Substitutions in an antibody Fv against a Streptomyces acyl carrier protein

Target, acyl carrier protein from Streptomyces: MKPETYSTVCDLIRKHSQALAGRDIEQSETLSDLGIDSLEQLSLVVDVENCFDVSIDDEELAEVRTVKDLAELVDRHRGKG

Starting Fv, heavy and light chains each numbered sequentially: VH: DVQLKQSGPGLVQPSQSLSITCTVSGFSSGFYLDHWVRQSPGKGLEWLGVILNSGSSYYNAAFISRLTISKDNSKSQVFFKMNSLQANDTGIYYCGRWQRSEGSDYWGQGTSVTVSS VL: DIQMTQTTSSLSASLGDRVTISCRASQDVGFYLNWYQQKPDGTVKLLIYYASKLASGVPSRFSGSGSGTDYSLTISNLEQEDIATYFCQQSLHGLFTFGGGTKLEIK

Folding the sequences together gives this model.
């Protein structure tokens, strides 16, 4: 996982909840624990796809629980094209 | 190239259920979302919910108790069912396919629904 | 919920005019702002996504701009087929809220 990917993913997560503004986000925290409900998680994924110019399928999303999972998924797609 | 065709009733009595089938042609693969939007005179356009290719569905909280979205990928069909319709549910109901990476969103022709008293 | 406000509910313009339609979000939507066209027959098309990107198959006379809370759709060289209602929509936060629409008529 590249550090710049993790940092950018955290910035995107903070955009999706004002309660997270200025908050440190731990890699092991789940999106649900951060207060991002399932509908907002969908919005976050669209934001991630646009920001990194990647395409994430539904089956890959089903494997994502934590912030670390999301950042690693992004890195896997950035290596593909 | 992608087309969505909607079927379903135009006139519904109070407390009845609305069922709409959205049939998609011209595309069957790739990343996309199938979403539902309604348009009413009093509230304009309201997003109702979405279903992913996997069958996972997500709903506007205001409708979650009475709305079910499902699909049959083998028939390229998406199903919309909303229970307990009332007069303020009168409007035009659209299905759409948003292809996230391609910057396209294809909509059906709309189903005009009137909930008469 | 994020409220999307289109303060102009209708406007009239002449063929060939340059028309600008405004949209304001109740909070920053980070360029996740789409524009839709609804023709009088009910046909809906995506025109602009991510504030300024032209959707597939949309004529180049349509353009989008803006940032933060303030966004605009511009139609250069207005044509008869552009008679429609135009809606903005935010796609950053759940519910994907729409504006109230701006009805464009040719005078």
């Amino acid at each position: 996982m590249k550090p710049e990917t993790y940092s950018t993913v955290c910035d995107l997560i903070r955009k999706h909840s004002q309660a997270l503004a200025g908050r440190d986000i731990e890699q092991s925290e789940t999106l649900s624990d951060l207060g991002i409900d399932s509908l907002e998680q969908l919005s976050l994924v669209v934001d991630v796809e646009n920001c990194f110019d990647v395409s994430i399928d539904d089956e890959e999303l089903a494997e994502v629980r934590t912030v670390k999972d999301l950042a690693e998924l992004v890195d896997r797609h950035r290596g593909k094209g | 190239d992608v087309q969505l065709k909607q079927s379903g009733p135009g006139l519904v009595q109070p407390s009845q259920s609305l069922s709409i089938t959205c049939t998609v042609s011209g595309f069957s693969s790739g990343f996309y979302l199938d979403h539902w939007v309604r348009q009413s005179p009093g509230k304009g356009l309201e997003w109702l919910g979405v279903i992913l290719n996997s069958g996972s569905s997500y709903y506007n909280a205001a409708f979650i108790s009475r709305l079910t979205i499902s699909k049959d990928n083998s028939k390229s069909q998406v199903f919309f069912k909303m229970n307990s319709l009332q007069a303020n549910d009168t409007g035009i109901y659209y299905c759409g396919r948003w292809q996230r990476s391609e910057g396209s969103d294809y909509w059906g022709q709309g189903t005009s629904v009137t909930v008469s008293s | 919920d994020i409220q999307m406000t289109q303060t102009t509910s209708s406007l009239s313009a002449s063929l060939g005019d340059r028309v600008t339609i405004s949209c304001r979000a109740s909070q920053d939507v980070g360029f996740y702002l789409n524009w839709y066209q609804q023709k009088p027959d009910g046909t809906v098309k995506l025109l602009i996504y991510y504030a300024s990107k032209l959707a597939s198959g949309v004529p180049s006379r349509f353009s989008g701009s803006g940032s933060g809370t303030d966004y605009s759709l511009t139609i250069s060289n207005l044509e008869q087929e552009d008679i429609a209602t135009y809606f903005c929509q935010q796609s950053l936060h759940g519910l994907f809220t729409f504006g109230g629409g701006t009805k464009l008529e040719i005078k």

All structures and binding outcomes here are computed predictions, with no measurements behind them.

Variant 1. Heavy Y58H replaces a CDR-H2 tyrosine that rests against target Ser38. With it in place, the modelled binder appears to underperform the running best, still the starting design. No reliable pose emerges, so the contacts cannot explain the loss.

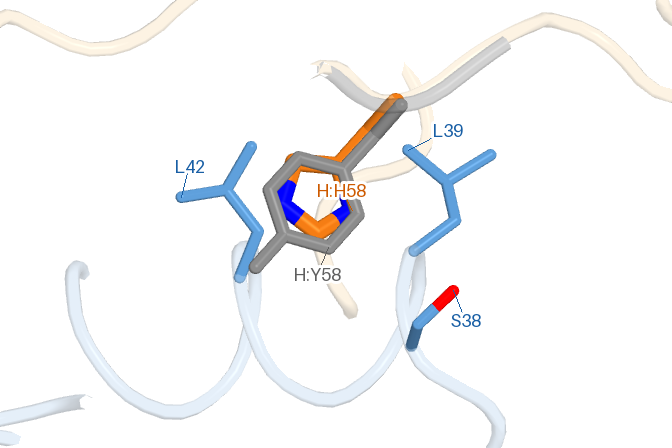
Heavy Y58H overlaid on the earlier pose, with the old side chain gray, the new one orange and target Ser38, Leu39 and Leu42 blue. Throughout, dashed lines are the polar contacts of just the one model drawn; the text goes by what most predictions agree on, which may be fewer bonds.

Variant 2. Light L92F/H93G/L95R alters CDR-L3, where Leu92 touches target Lys15 and His16, His93 hydrogen-bonds to target Glu40, and Leu95 grazes target Leu39. The prediction classes the set as affinity-reducing. The binder cannot be placed with confidence, and no single substitution can be blamed.

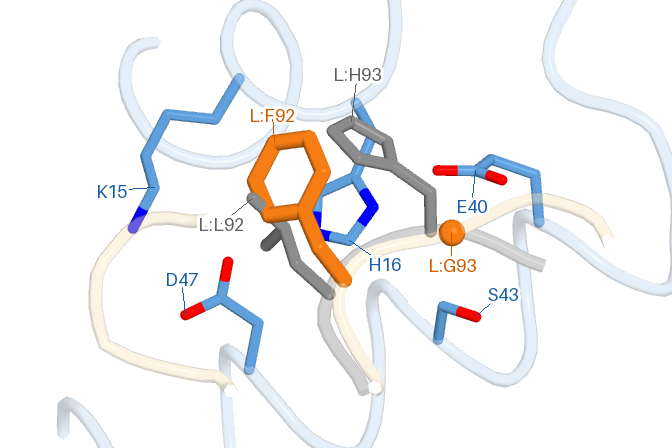
Light L92F/H93G overlaid on the earlier pose, near target Lys15, His16 and Glu40.

Variant 3. Light Y32T shrinks a CDR-L1 tyrosine that hydrogen-bonds to target Asp47 and touches target Asn50. Under Y32T, predicted affinity moves upward, making this the running best. Light Thr32 still touches target Asp47, without the hydrogen bond, and heavy Arg100 gains a salt bridge to target Asp58. Removing the rigid ring may let the Fv settle more favorably.

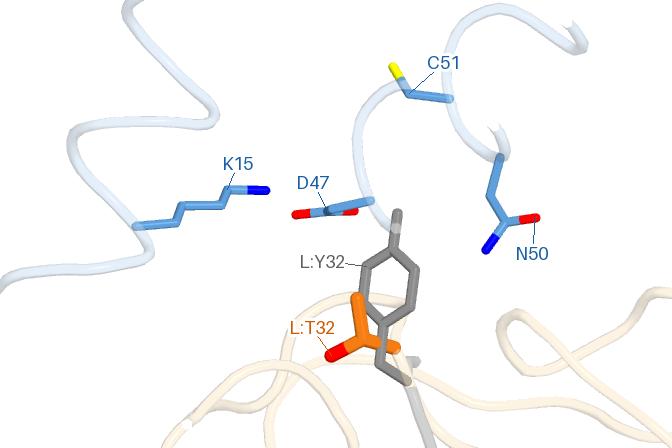
Light Y32T with target Lys15, Asp47, Asn50 and Cys51.

Variant 4. Heavy N53Y comes with light Y50I. Heavy Asn53 has a backbone hydrogen bond to target Asp58; light Tyr50 hydrogen-bonds to target Asp47 and touches target Asn50 and Cys51. The pair renders the modelled binder far less sticky and is dropped. No dependable pose results, though isoleucine's inability to replace the tyrosine's hydrogen bond may contribute.

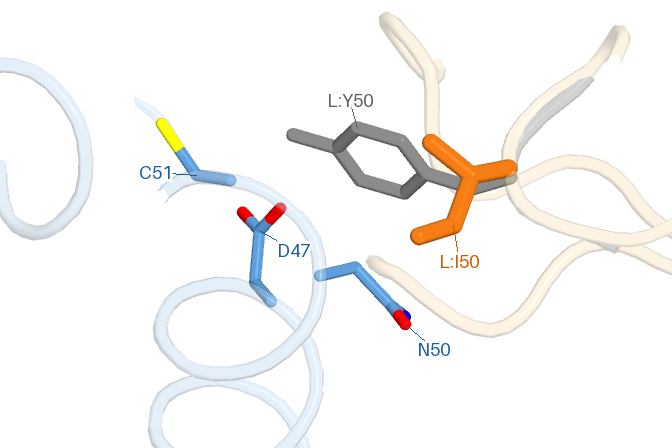
Light Y50I overlaid on the earlier pose, near target Asp47, Asn50 and Cys51.

Variant 5. Heavy F31I/L52A/W98E changes residues lying against target Ser55 to Asp57, Leu42 and Val46, respectively. Computed affinity is greatly decreased relative to the running best, which stays. The pose is uncertain. Trimming nonpolar side chains while putting a charge beside target Val46 plausibly spoils hydrophobic burial.

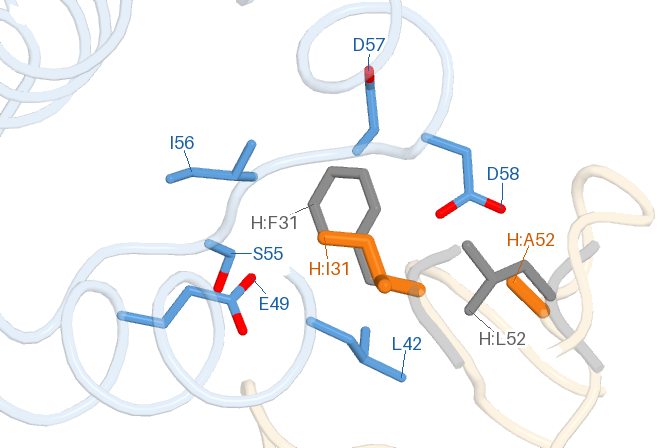
Heavy F31I/L52A overlaid on the earlier pose, near target Leu42, Ser55, Ile56 and Asp57.

Variant 6. Light Y49W/Y50D/L92I/G94Y replaces both tyrosines that touch target Asn50, plus Leu92 and Gly94, which make backbone hydrogen bonds to target His16 and Glu40. Following these substitutions, the target is expected to be bound far worse than by the running best. No trustworthy pose is found. Repulsion between light Asp50 and target Asp47 is one possible cause.

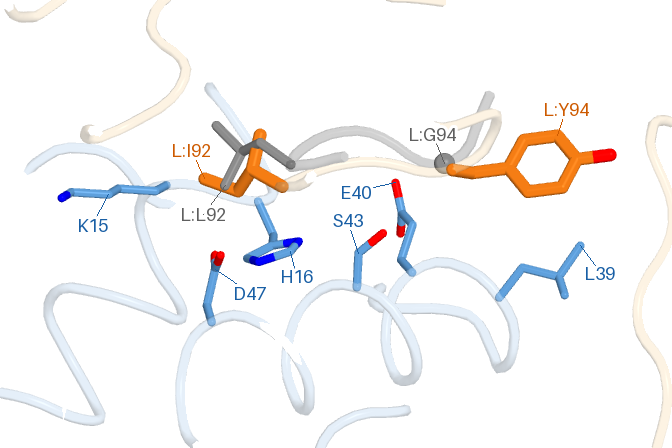
Light L92I/G94Y with target His16, Leu39, Glu40 and Ser43.

Variant 7. Light L92F alone enlarges a leucine that contacts target His16 and makes a backbone hydrogen bond to it. With L92F in place, the modelled binder appears to roughly match the running best, which is retained. Light Phe92 keeps both interactions and reaches target Lys15, while heavy Trp47 leaves target Leu39. Gains and losses may cancel.

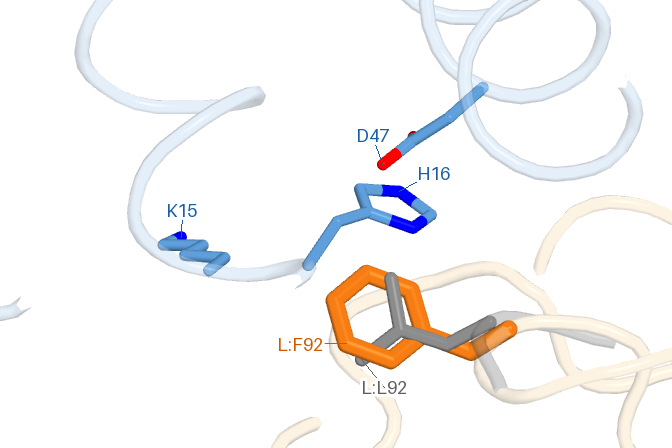
Light L92F with target Lys15, His16 and Asp47.

Variant 8. Heavy V50W/R100S changes a valine that skims target Leu42 and a CDR-H3 arginine that forms salt bridges with target Glu49 and Asp58. The pair is predicted to be about affinity-neutral and is not kept. In a shifted pose, heavy Trp50 covers target Leu39 and Leu42, and heavy Ser100 hydrogen-bonds to target Glu49. Added hydrophobic contact may offset the lost charge pairing.

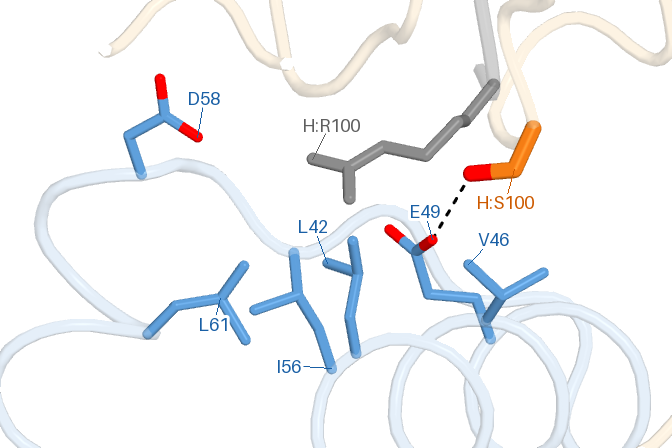
Heavy R100S with target Glu49, Ile56, Asp58 and Leu61.

Variant 9. Heavy N53W/S56D joins light L92F/H93G. Heavy Asn53 and light Leu92 have backbone hydrogen bonds to target Asp58 and His16, respectively; light His93 only brushes the target, and heavy Ser56 has no lasting contact. Under this set, predicted affinity moves upward, giving a new running best. The pose shifts: heavy Asp56 hydrogen-bonds to target Ser38, light Gly93 makes a backbone hydrogen bond to target Glu40, and heavy Phe31 moves onto target Asp58 and Leu61. The new aromatic rings make little or no contact, so the benefit may come from the overall repositioning.

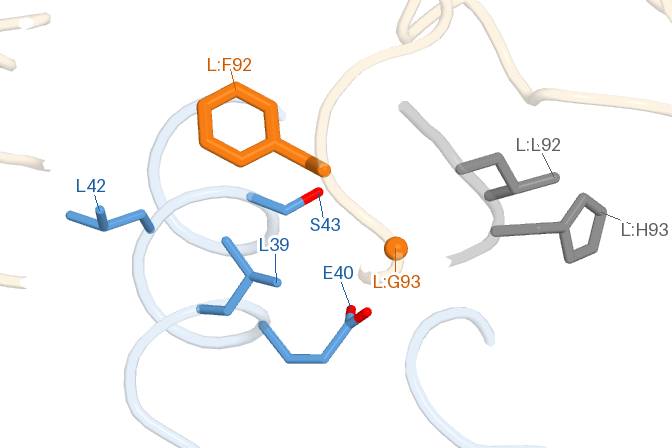
Light L92F/H93G near target Leu39, Glu40 and Ser43, with the old binder overlaid on the new pose.

Variant 10. Light Y50R/F92S/G93L/F96E replaces Tyr50 on target Val46, Asp47 and Asn50, the unengaged Phe92, Gly93 at target Glu40, and Phe96 on target Leu39. In the prediction, this renders the binder far less sticky, and it is discarded. Light Arg50 hydrogen-bonds to target Asn50 instead of Asp47, light Leu93 lacks the glycine's backbone bond, and light Ser92 and Glu96 hold no stable contact. These losses probably add up.

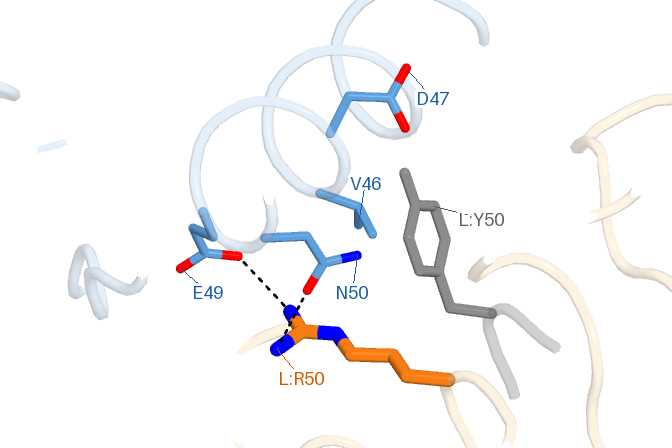
Light Y50R with target Val46, Asp47, Glu49 and Asn50.

Variant 11. Heavy F31N removes a CDR-H1 ring lying against target Leu42, Asp58, Leu61 and Ala62. Computed affinity is sharply decreased relative to the running best. Heavy Asn31 keeps the contact and backbone hydrogen bond with target Asp58 but loses the nonpolar partners. This isolated substitution suggests that the patch needs a hydrophobic side chain as well as the backbone bond.

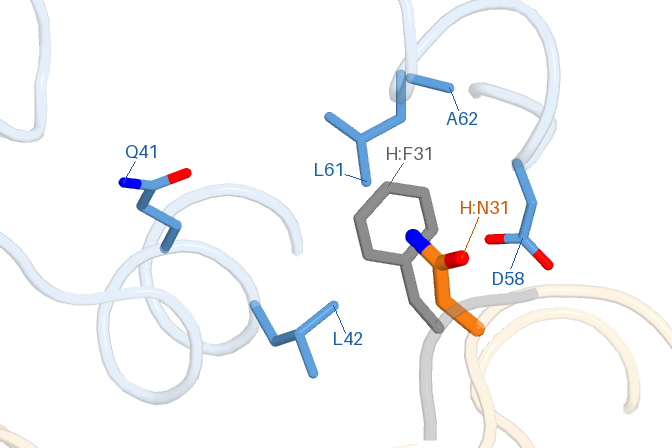
Heavy F31N with target Leu42, Asp58, Leu61 and Ala62.

Variant 12. Heavy W98L shortens a CDR-H3 residue that leans on target Leu42. Following W98L, the target is predicted to be bound worse than by the running best. Heavy Leu98 makes no persistent contact, and light Phe96 loses target Leu39. Leucine is hydrophobic but apparently lacks the reach needed here.

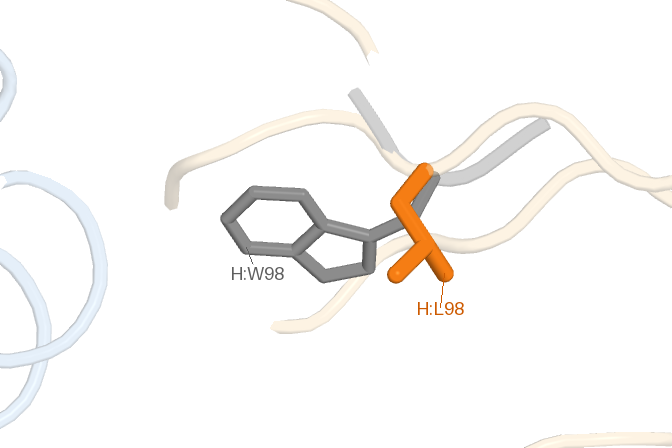
Heavy W98L, with the old binder overlaid on the new pose and no target residue near enough to draw.

Variant 13. Heavy S57T accompanies light T32M; the serine has no regular target contact, and light Thr32 just grazes target Ser43. With both in place, the modelled binder appears to outbind the running best and replaces it. Light Met32 lies against target Ser43 and Asp47, while heavy Thr57 stays off the target. Methionine's flexible reach is the likelier cause, though it is not tested alone.

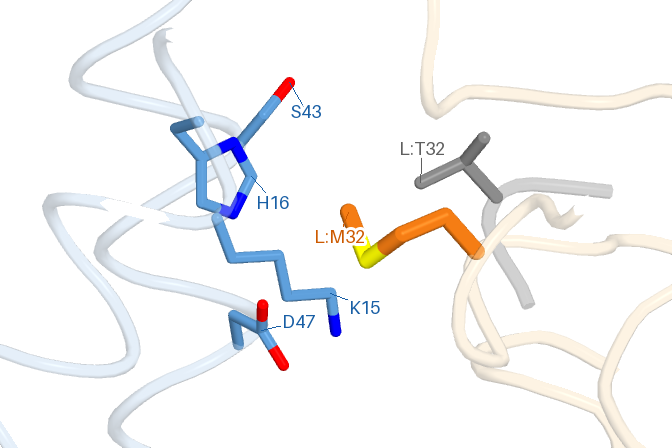
Light T32M with target Lys15, His16, Ser43 and Asp47.

Variant 14. Heavy F31W with light Y50F enlarges the ring on target Leu42, Asp58, Leu61 and Ala62, and removes the hydroxyl from the tyrosine bonded to target Asp47. The predicted classification is affinity-reducing, so neither is kept. Heavy Trp31 gains target Gln41 and Val45 but leaves Ala62; light Phe50 stays in contact without the hydrogen bond. Either the altered fit or the missing bond could be responsible.

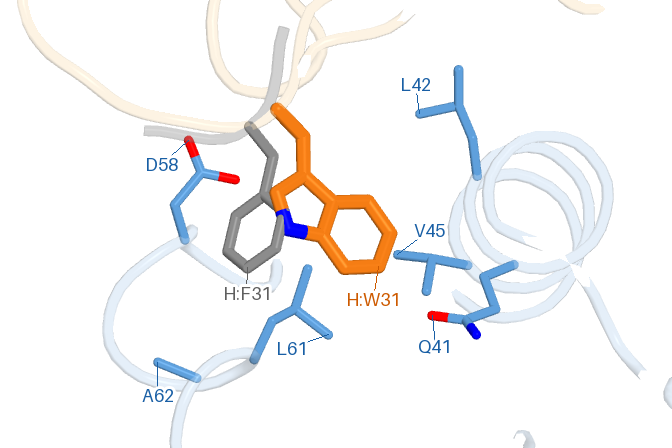
Heavy F31W with target Gln41, Leu42, Val45, Asp58, Leu61 and Ala62.

Variant 15. Heavy Y58H/E102G comes with light L95R. Heavy Tyr58 touches target Asp37 and Leu39 and hydrogen-bonds to the target Ser38 backbone; heavy Glu102 and light Leu95 have no stable contacts. Under this set, computed affinity moves upward, and it becomes the running best. Light Arg95 forms a salt bridge with target Asp37, heavy His58 keeps the tyrosine's partners, and heavy Gly102 remains unengaged. The bridge and the loss of a negative charge may both suit this acidic target. Y58H and L95R appeared in earlier losing variants, so their value probably depends on their surroundings.

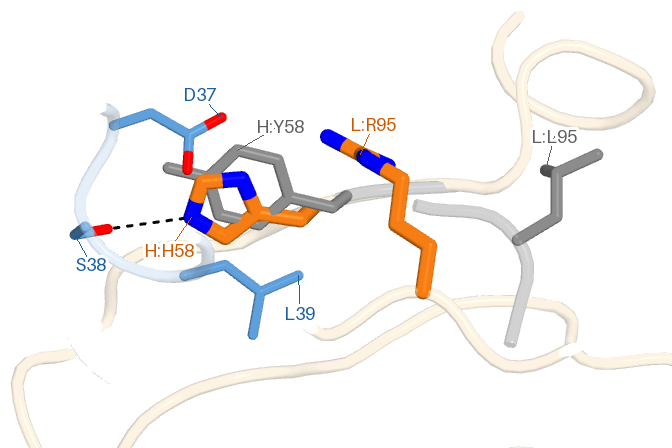
Heavy Y58H and light L95R with target Asp37, Ser38 and Leu39.

Variant 16. Heavy F31R/R100L joins light G30Q. Heavy Phe31 rests on target Asp58 and Ala62, heavy Arg100 pairs with target Glu49 and Asp58, and light Gly30 has a backbone hydrogen bond to target Lys15. The set renders the modelled binder much less sticky and is dropped. Heavy Arg31 takes over the bridge to target Glu49, heavy Leu100 meets target Leu42 and Val46, and light Gln30 bonds to target Lys15. The relocated arginine may not make up for the missing ring and the lost bridge to target Asp58.

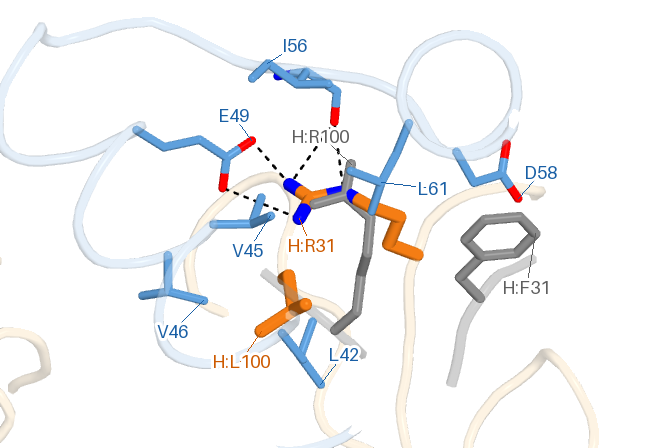
Heavy F31R/R100L with target Leu42, Val46, Glu49 and Asp58.

Variant 17. Heavy L52G removes a CDR-H2 side chain seated against target Ser38 and Leu42. Predicted affinity is greatly decreased relative to the running best. Heavy Gly52 scarcely reaches the target, and heavy Phe31 and His58 lose their hydrogen bonds to it. The leucine probably both buries nonpolar surface and steadies neighboring contacts.

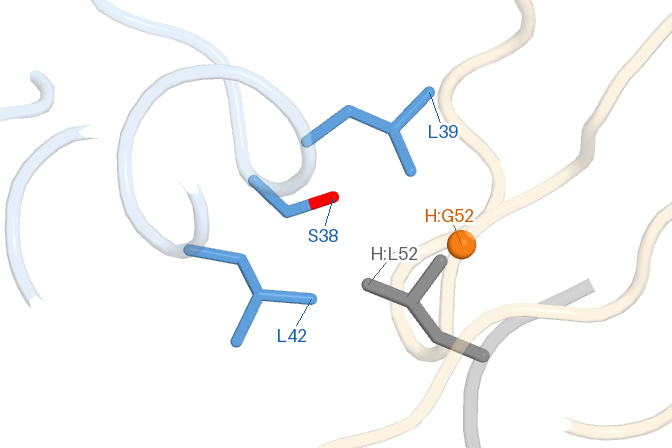
Heavy L52G with target Ser38, Leu39 and Leu42.

Variant 18. Heavy F31L/W53R is combined with light G93F/G94F. Heavy Phe31 touches target Asp58 and Ala62, heavy Trp53 touches target Leu42, light Gly93 has a backbone hydrogen bond to target Ser43, and light Gly94 skims target Leu39 and Ser43. Following these substitutions, the target is expected to be bound far worse than by the running best. Heavy Leu31 turns to target Leu42, and heavy Arg53 finds no steady partner. Light Phe93 meets target His16 without the glycine's bond, and light Phe94 covers target Leu39 and Ser43. The new contacts seemingly fail to repay those lost.

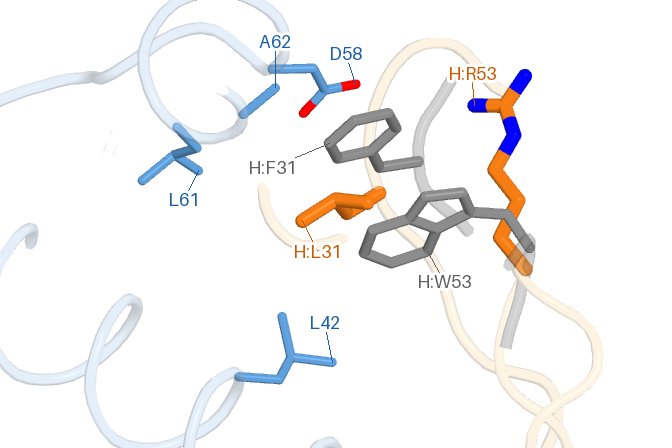
Heavy F31L/W53R with target Leu42, Asp58, Leu61 and Ala62.

The overall best is variant 15, predicted to bind far better than the start, with a confidently modelled interface. It carries heavy N53W/S56D/S57T/Y58H/E102G and light Y32M/L92F/H93G/L95R.

Final Fv: VH: DVQLKQSGPGLVQPSQSLSITCTVSGFSSGFYLDHWVRQSPGKGLEWLGVILWSGDTHYNAAFISRLTISKDNSKSQVFFKMNSLQANDTGIYYCGRWQRSGGSDYWGQGTSVTVSS VL: DIQMTQTTSSLSASLGDRVTISCRASQDVGFMLNWYQQKPDGTVKLLIYYASKLASGVPSRFSGSGSGTDYSLTISNLEQEDIATYFCQQSFGGRFTFGGGTKLEIK

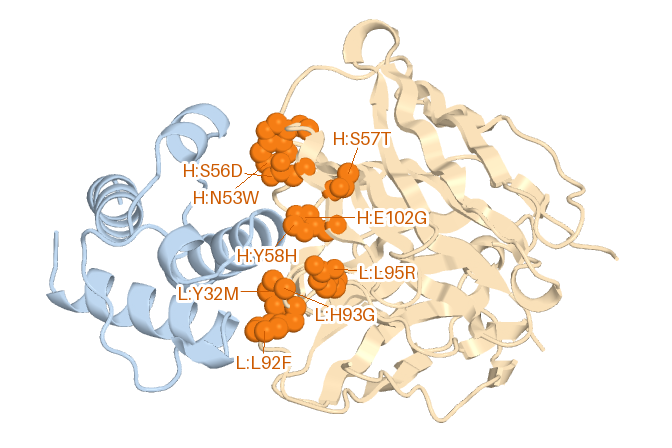
The final complex, with the target pale blue, the binder pale orange and side chains differing from the start as orange spheres.

The predictions favor hydrophobic cover for target Leu39, Leu42 and the patch around Leu61 and Ala62. Single substitutions give the clearest support to phenylalanine at heavy 31, leucine at heavy 52 and tryptophan at heavy 98, although the last is not among the final contacts. Heavy Leu33, Val50 and Trp53 complete the cover.

Around it, they favor positive charges and hydrogen-bond donors facing the target's acids: heavy Arg100 for target Glu49 and Asp58, light Arg95 for target Asp37, and light Tyr50 for target Asp47. The best design also offers polar heavy Asp56 and His58 to target Ser38, flexible light Met32 to target Ser43, Val46 and Asp47, and the backbone of light Gly93 to target Ser43. These preferences rest on combined substitutions and are less certain. Heavy Arg100 can give way to serine when heavy Trp50 accompanies it, and light 92 accepts leucine or phenylalanine.

The predictions disfavor shrinking the hydrophobic core residues or making them polar. Every variant replacing heavy Phe31 or light Tyr50, or putting a ring at light Gly94, fares worse, even where new contacts appear.